# Designing a minibinder for a PF06252 family protein

The target is a PF06252 family protein from Peptostreptococcaceae.

Target sequence: MDKNINILNDLIEIYKKLLPHKDILDLKKSFKYNEDQVDSVLSYFKNMNPSNTKTASQNKKKSNLPELNSRKDAEEYYLKNMIHDKSDKKSKQKIIDNYYLEDLRKLYFLIFSSNSKDKKIIILEKLEQYFENISRAKNL

Starting binder sequence: SKELEKILKEFSEKDLKRLKRKVSIAAREFKKYEKYAPEYIMRILMEMLDELDFFADTMFEIKRALN

The two are predicted to dock like this:
């Protein structure tokens, strides 16, 4: 691991340790970022450091989808971040609004090993059905 | 005050000096990514570093006042 990434990790861990105690440290508007925000800094530079071998997706815009490379990665990501109430249209629409079509197509490709040309909502519904089917199979 | 005493015990003067050195290194080494990294990433990074540096200075002042 890069020496500078180790230093950054150490500093972030100290920040997170101090964050619950910010009220007693007599600091101005200090510690204004939460753990998720400082972790995103570490994650960014960790993923950037392999960049001398990285074909950085030069046109990957500010997607909410991280780099996923396998079906297992896609499944774990979906279960952690994209589970929603299928009967709630607002919950489903929030997912639709948070992800690009290309992101949903990438998830579809990793899970089904084929390229989808469907609209976002159709791709999401197919992903929902896939995970529902897996859940049923495991209960048998 | 008990919470402050716990923090003062956890961070020795040697630990605080090491923290300040790491902050200085990170500020220098990650500054070069200012043109590549998203603005919000660099803002969080630099403000976090400033806050840690201020924490270390504050702890040094308190330790000197107590000793």
């Amino acid at each position: 691991m890069d020496k500078n990434i180790n230093i950054l990790n150490d500093l972030i861990e100290i920040y997170k340790k101090l964050l619950p105690h910010k009220d007693i440290l007599d600091l101005k508007k200090s510690f204004k970022y939460n753990e998720d925000q400082v972790d995103s800094v570490l994650s960014y530079f960790k993923n950037m450091n392999p960049s001398n071998t990285k074909t950085a997706s030069q046109n990957k815009k500010k997607s909410n989808l991280p780099e996923l490379n396998s079906r297992k990665d896609a499944e774990e990501y979906y279960l952690k971040n994209m589970i929603h109430d299928k009967s709630d249209k607002k919950s489903k629409q929030k997912i639709i609004d948070n992800y690009y079509l290309e992101d949903l197509r990438k998830l579809y490709f990793l899970i089904f090993s084929s390229n989808s040309k469907d609209k976002k909502i159709i791709i999401l519904e197919k992903l929902e059905q896939y995970f529902e089917n897996i859940s049923r199979a495991k209960n048998l | 005050s008990k919470e402050l005493e716990k923090i003062l015990k956890e961070f020795s003067e040697k630990d605080l000096k090491r923290l300040k050195r790491k902050v200085s290194i990170a500020a220098r080494e990650f500054k070069k990514y200012e043109k590549y990294a998203p603005e919000y990433i660099m803002r969080i990074l630099m403000e976090m570093l400033d806050e840690l540096d201020f924490f270390a200075d504050t702890m040094f002042e308190i330790k000197r006042a107590l000793n």

All structures here are models, and the effects on binding are estimates that have not been tested by experiment.

## 1. Binder positions 30 and 48

The first variant has isoleucine in place of Phe30 and valine in place of Met48. Phe30 rests against target Asn4, Ile5, Leu8 and Phe45, while Met48 reaches target Ile12, Tyr15 and Val38.

The pair is predicted to harm binding, so the starting design remains the current lead. Ile30 makes no lasting contact, Val48 loses target Ile12, and binder Glu47 loses its bonds to target Lys32 and Tyr33. The shorter, branched side chains probably cannot reach far enough into this largely hydrophobic surface.

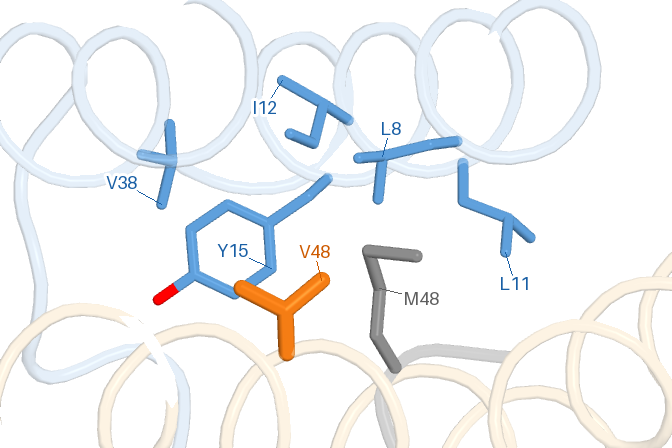
Valine in place of Met48 near target Ile12, Tyr15 and Val38, with the old side chain gray, the new one orange and target residues blue. The close-ups each come from a single predicted structure, whose polar contacts are dashed; the text follows the consensus of the predictions, so the two can differ.

## 2. Binder positions 33 and 45

Tryptophan goes in place of both Tyr33, which touches target Phe45 and Met48, and Leu45, which touches target Val41 and Phe45.

This binder should bind far less avidly than the current lead and is dropped. Trp33 keeps its neighbors and adds target Met1, but Trp45 only grazes target Val41. The large ring may not fit the space that leucine fills.

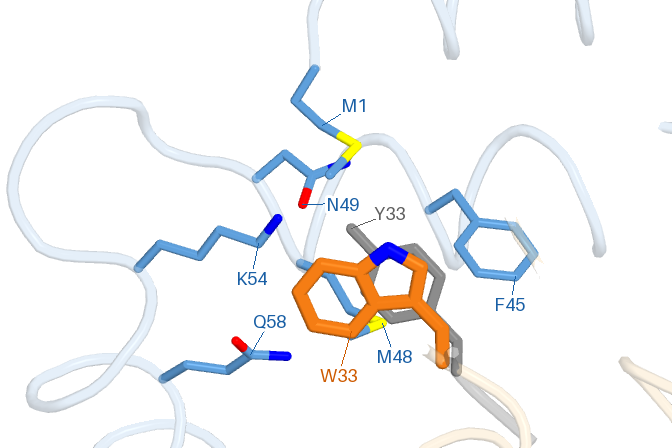
Tryptophan in place of Tyr33, near target Met1, Phe45 and Met48.

## 3. Binder positions 37 and 49

This variant has serine in place of Ala37, a loop residue against target Tyr44, and alanine in place of Leu49, which just brushes target Leu11.

Its predicted grip is about as tight as before, and the lead stands. Ser37 and the backbone of binder Tyr36 form hydrogen bonds to target Tyr44, while Ala49 falls out of contact and binder Glu29 loses its hydrogen bond to target Asn4. These gains and losses may cancel.

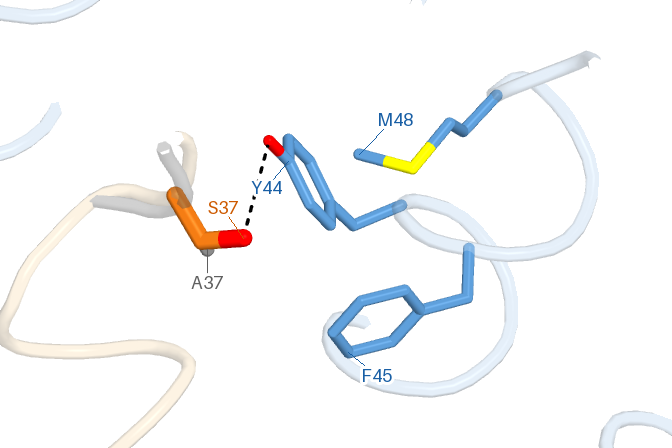
Serine in place of Ala37, near target Tyr44, Phe45 and Met48.

## 4. Binder positions 44 and 47

Threonine goes in place of Ile44, which meets target Tyr33, Gln37, Val38 and Val41. Aspartate goes in place of Glu47, which forms a salt bridge with target Lys32 and a hydrogen bond to target Tyr33.

With these substitutions, the complex is expected to be more stable, and the variant becomes the current lead. Thr44 gives up only Val38. Asp47 keeps both bonds and also lies against Lys32, while binder Asp50 gains a salt bridge with target Lys29. Smaller side chains may let this helix settle nearer the lysines, though neither substitution can be credited alone.

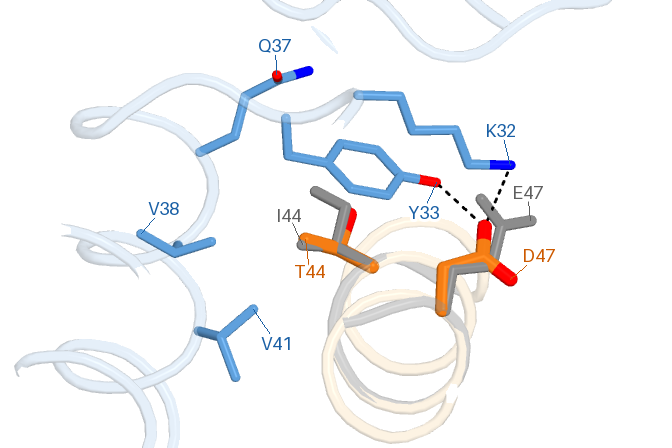
Threonine in place of Ile44 and aspartate in place of Glu47, with target Lys32, Tyr33, Gln37, Val38 and Val41.

## 5. Binder positions 30 and 55

Next come methionine in place of Phe30 and histidine in place of Phe55. Phe30 covers the patch around target Leu8 and Phe45, and Phe55 touches target Leu18, Leu25, Leu27 and Phe31.

The predicted effect is to reduce binding, so neither is kept. Met30 retains only target Phe45. His55 hydrogen-bonds to the backbone of target Leu25 but loses Leu18 and Leu27. The new polar bond probably cannot repay the lost hydrophobic contact.

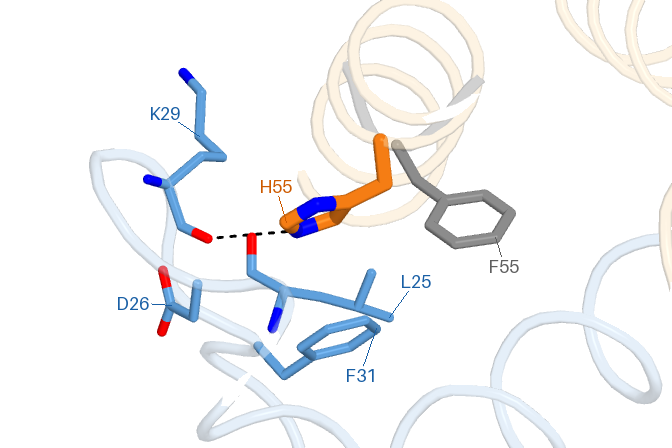
Histidine in place of Phe55, near target Leu25, Asp26, Lys29 and Phe31.

## 6. Binder positions 51 and 54

This variant has valine in place of Glu51 and alanine in place of Phe54. Glu51 hydrogen-bonds to target Tyr15 and touches target Lys29, Ser30 and Phe31, while Phe54 lies along target Leu27, Lys28 and Lys29.

The pair is predicted to benefit binding, and it joins Thr44 and Asp47 in the current lead. Val51 still touches Tyr15, Lys29 and Phe31, and Ala54 touches only Lys29. Binder Thr44 now reaches target Val38, binder Leu52 reaches target Ile14, and binder Arg43 hydrogen-bonds to target Asn69, although the Asp50 salt bridge disappears. A nonpolar side chain may suit the target's aromatic rings better than a carboxylate, and trimming position 54 may ease the fit.

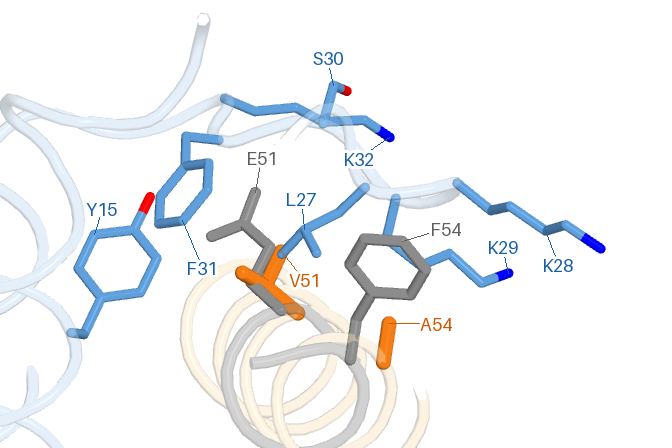
Valine in place of Glu51 and alanine in place of Phe54, with target Tyr15 and the loop from Leu27 to Lys32.

## 7. Binder positions 38 and 40

Phenylalanine goes in place of Pro38, which sits against target Tyr44, and glutamate in place of Tyr40, which touches target Arg105, Lys106 and Phe109.

This binder should bind about as avidly as the current lead, which is retained. Phe38 stays against Tyr44 and adds a backbone hydrogen bond to it. Glu40 finds no stable partner, and binder Arg43 loses its bond to target Asn69. The Tyr40 contacts seem dispensable, unless Phe38 offsets their loss.

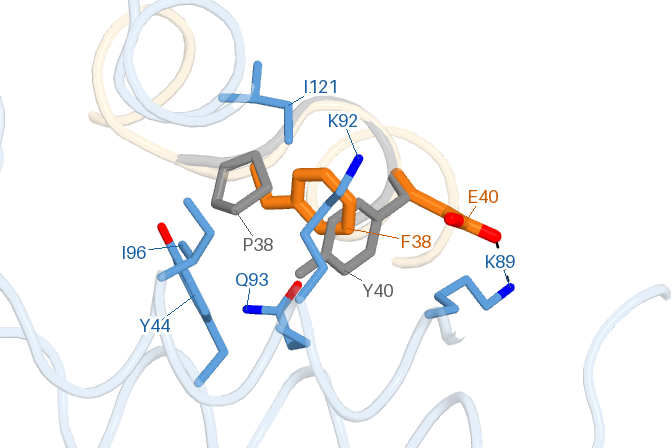
Phenylalanine in place of Pro38 and glutamate in place of Tyr40, with target Tyr44, Lys89, Lys92, Gln93 and Ile96.

## 8. Binder positions 29 and 37

Here the substitutions are tryptophan in place of Glu29, which hydrogen-bonds to target Asn4, and leucine in place of Ala37, beside target Tyr44.

The modeled grip is looser than before, and the variant is set aside. Trp29 touches Asn4 without the hydrogen bond, and Leu37 adds target Phase-neighbor Phe45. Binder Phe30 loses target Asn4 and Leu8, suggesting that the added bulk nudges it off its patch.

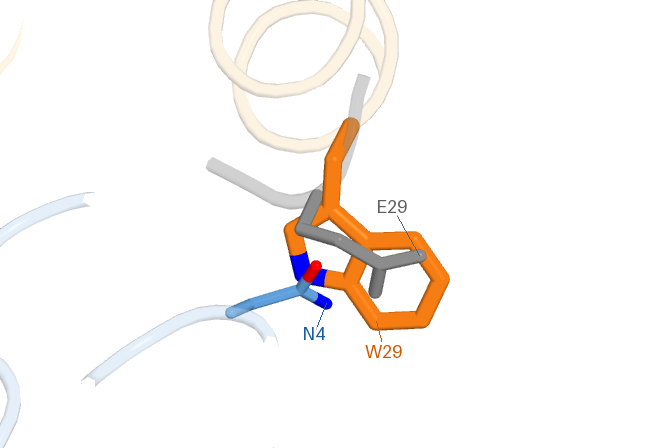
Tryptophan in place of Glu29, beside target Asn4.

## 9. Binder positions 10 and 36

Arginine goes in place of Glu10, which forms a salt bridge with target Lys17, and lysine in place of Tyr36, which touches target Thr53 and Ala56.

The complex is expected to be about as stable as before, so the lead is unchanged. Arg10 merely grazes target His21, and Lys36 grazes target Tyr44. The original contacts probably contribute little, as is common for solvent-exposed salt bridges.

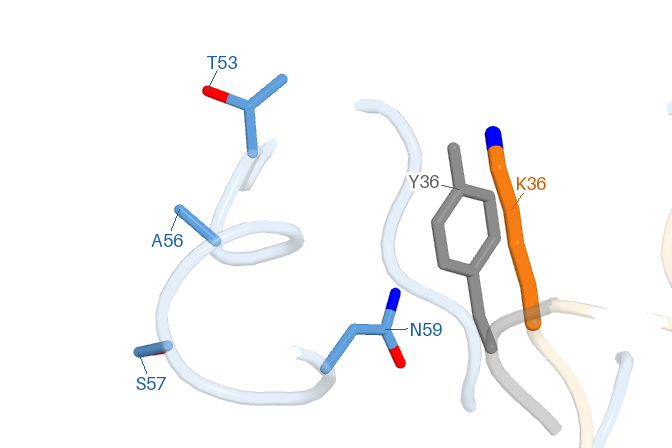
Lysine in place of Tyr36, with target Thr53, Ala56, Ser57 and Asn59.

## 10. Binder positions 1 and 30

This variant has histidine in place of Ser1, which brushes target Ile24, and methionine in place of Phe30, which touches target Asn4, Leu8 and Phe45.

In the model, the pair reduces binding, and it is discarded. His1 has no lasting contact, and Met30 loses target Leu8. Every variant lacking Phe30 has lost that contact and fared worse, so the broad aromatic ring probably matters.

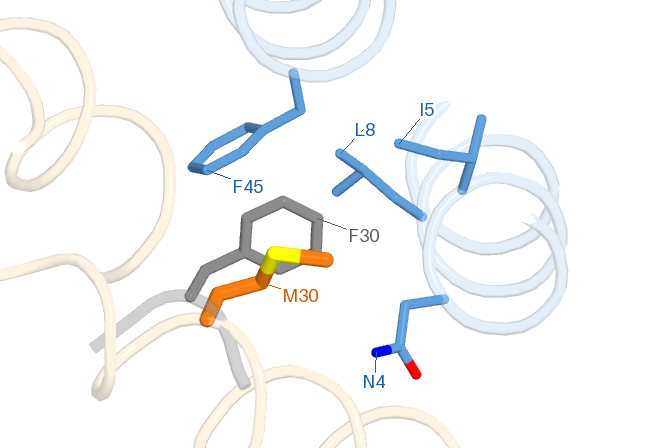
Methionine in place of Phe30, near target Asn4, Ile5, Leu8 and Phe45.

## 11. Binder positions 4 and 29

Aspartate goes in place of Leu4, which lightly touches target Ile24 and Leu25, and alanine in place of Glu29, the hydrogen-bond partner of target Asn4.

These substitutions are predicted to be harmful and are not kept. Ala29 touches Asn4 without bonding to it, Asp4 lies against Ile24, and binder Ile7 loses target Leu25. A charge beside this hydrophobic patch may be costly. The missing hydrogen bond could contribute, although variant 3 tolerates its loss.

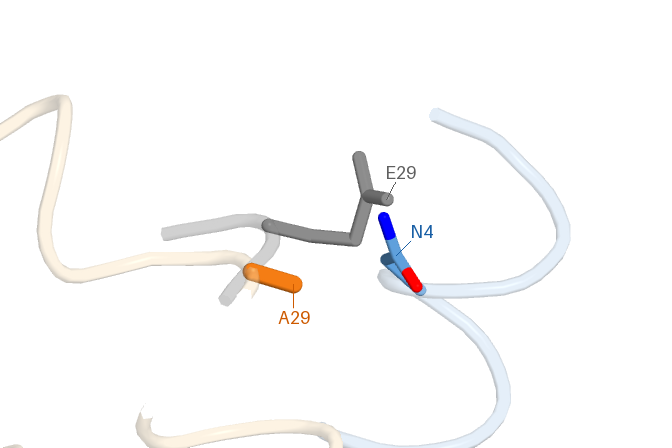
Alanine in place of Glu29, beside target Asn4.

## 12. Binder positions 58 and 63

Next come tyrosine in place of Thr58, which touches target Leu27, and histidine in place of Lys63, which lies outside the interface.

This binder should bind about as avidly as the current lead and does not replace it. Tyr58 spreads across target Leu25, Asp26 and Leu27, while His63 stays clear. Binder Ile7 loses target Leu25, so the tyrosine may simply trade one contact for another.

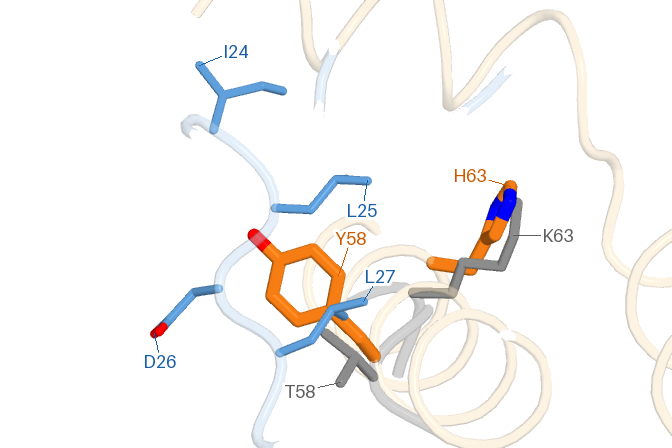
Tyrosine in place of Thr58 and histidine in place of Lys63, with target Ile24 through Leu27.

## 13. Binder positions 7 and 55

Methionine goes in place of Ile7, which touches target His21 and Leu25, and isoleucine in place of Phe55, which touches target Leu18 and Leu25.

The predicted grip is looser than before, and the lead stands. Met7 adds target Leu18 and Ile24, and Ile55 adds target Leu27 and Phe31, so their own contacts do not explain the decline. One possible cost is that binder Glu3 loses its hydrogen bond to target His21.

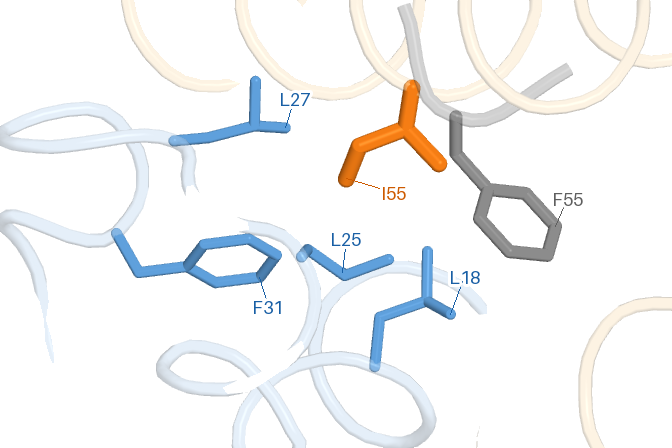
Isoleucine in place of Phe55, among target Leu18, Leu25, Leu27 and Phe31.

## 14. Binder positions 44 and 45

This variant has histidine in place of Thr44, which meets target Tyr33, Val38 and Val41, and tryptophan in place of Leu45, which meets target Val41 and Phe45.

The complex is expected to be far less stable, and both are rejected. His44 loses Val38, while Trp45 trades Phe45 for target Leu8. Both variants containing Trp45 decline sharply, which suggests crowding here, although it is never tested alone.

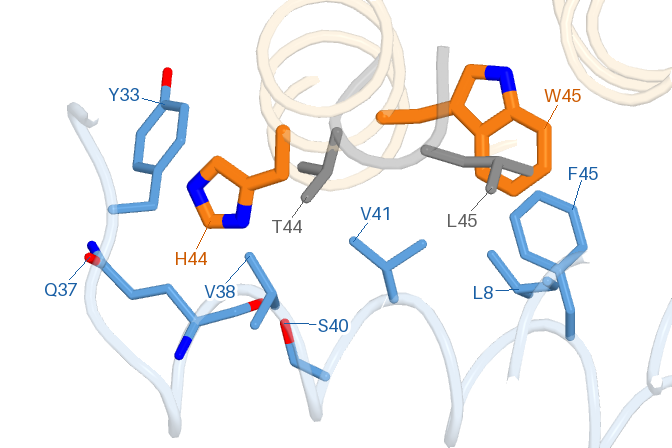
Histidine in place of Thr44 and tryptophan in place of Leu45, near target Leu8, Tyr33, Val38, Val41 and Phe45.

## 15. Binder positions 51 and 65

Arginine goes in place of Val51, which touches target Tyr15, Lys29 and Phe31, and leucine in place of Ala65, which is away from the target.

The predicted effect is to reduce binding greatly, so the lead is retained. Arg51 keeps those neighbors and hydrogen-bonds to the Lys29 backbone, but binder Leu52 loses target Ile14. These contacts hardly explain so large a decline. A long, positive side chain may be unwelcome beside the target's lysine-rich loop, though Leu65, still out of contact, could act indirectly.

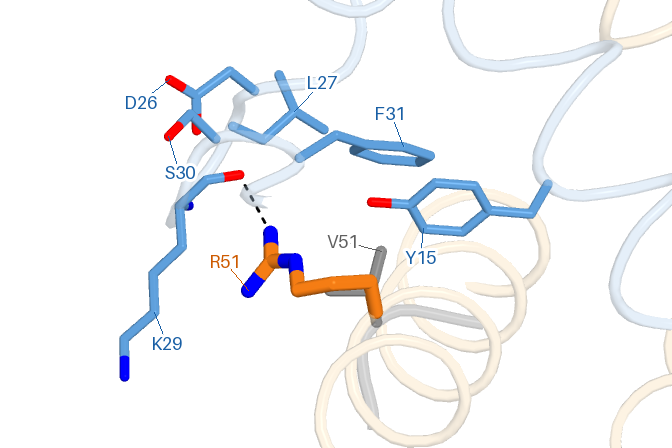
Arginine in place of Val51, near target Tyr15, Lys29, Ser30 and Phe31.

## 16. Binder positions 22 and 36

Leucine goes in place of Lys22, which touches target Ile7 and Leu11 and forms a salt bridge with target Asp10. Threonine goes in place of Tyr36, which lies against target Thr53 and Ala56.

The pair is predicted to be of little consequence and is not carried forward. Leu22 keeps the hydrophobic contacts, and binder Arg18 takes over the salt bridge, probably compensating. Thr36 only brushes target Tyr44 and Thr53.

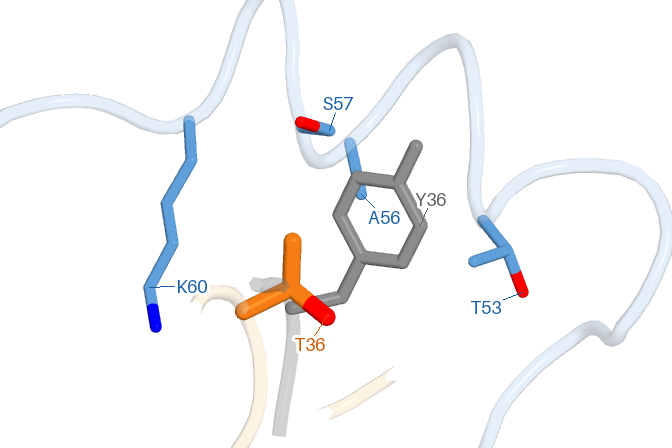
Threonine in place of Tyr36, with target Thr53, Ala56, Ser57 and Lys60.

## The final design

The best design is variant 6, which carries Thr44, Asp47, Val51 and Ala54. It is predicted to bind far better than the starting design, and its interface is modeled with confidence.

Final binder sequence: SKELEKILKEFSEKDLKRLKRKVSIAAREFKKYEKYAPEYIMRTLMDMLDVLDAFADTMFEIKRALN

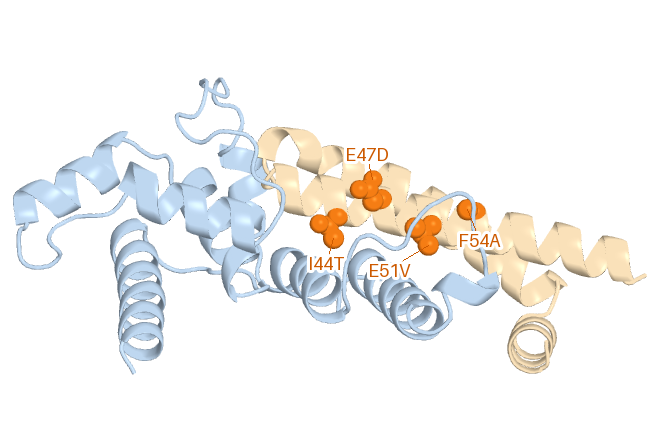
The final complex, with the target pale blue, the binder pale orange and the side chains that differ from the start as orange spheres.

## What this target wants from a binder

Because the substitutions come in pairs, preferences at single positions are inferences. The predictions favor a hydrophobic center on the binder's second and third helices. They support phenylalanine at position 30 against target Leu8 and Phe45, leucine at 45 against target Val41 and Phe45, the long methionine at 48 reaching target Ile12, and phenylalanine at 55 against target Leu18 and Leu25.

Along the third helix, they favor compact side chains: threonine at 44, aspartate at 47 to pair with target Lys32 and Tyr33, nonpolar valine at 51 beside target Tyr15 and Phe31, and alanine at 54. Binder Glu29 also appears worth keeping, while positions 10, 22, 36, 38 and 40 seem more forgiving.

The predictions argue most strongly against tryptophan at 45 and arginine at 51, and also against giving up the phenylalanines at 30 and 55. A close fit appears to matter more to this target than extra bulk or an added hydrogen bond.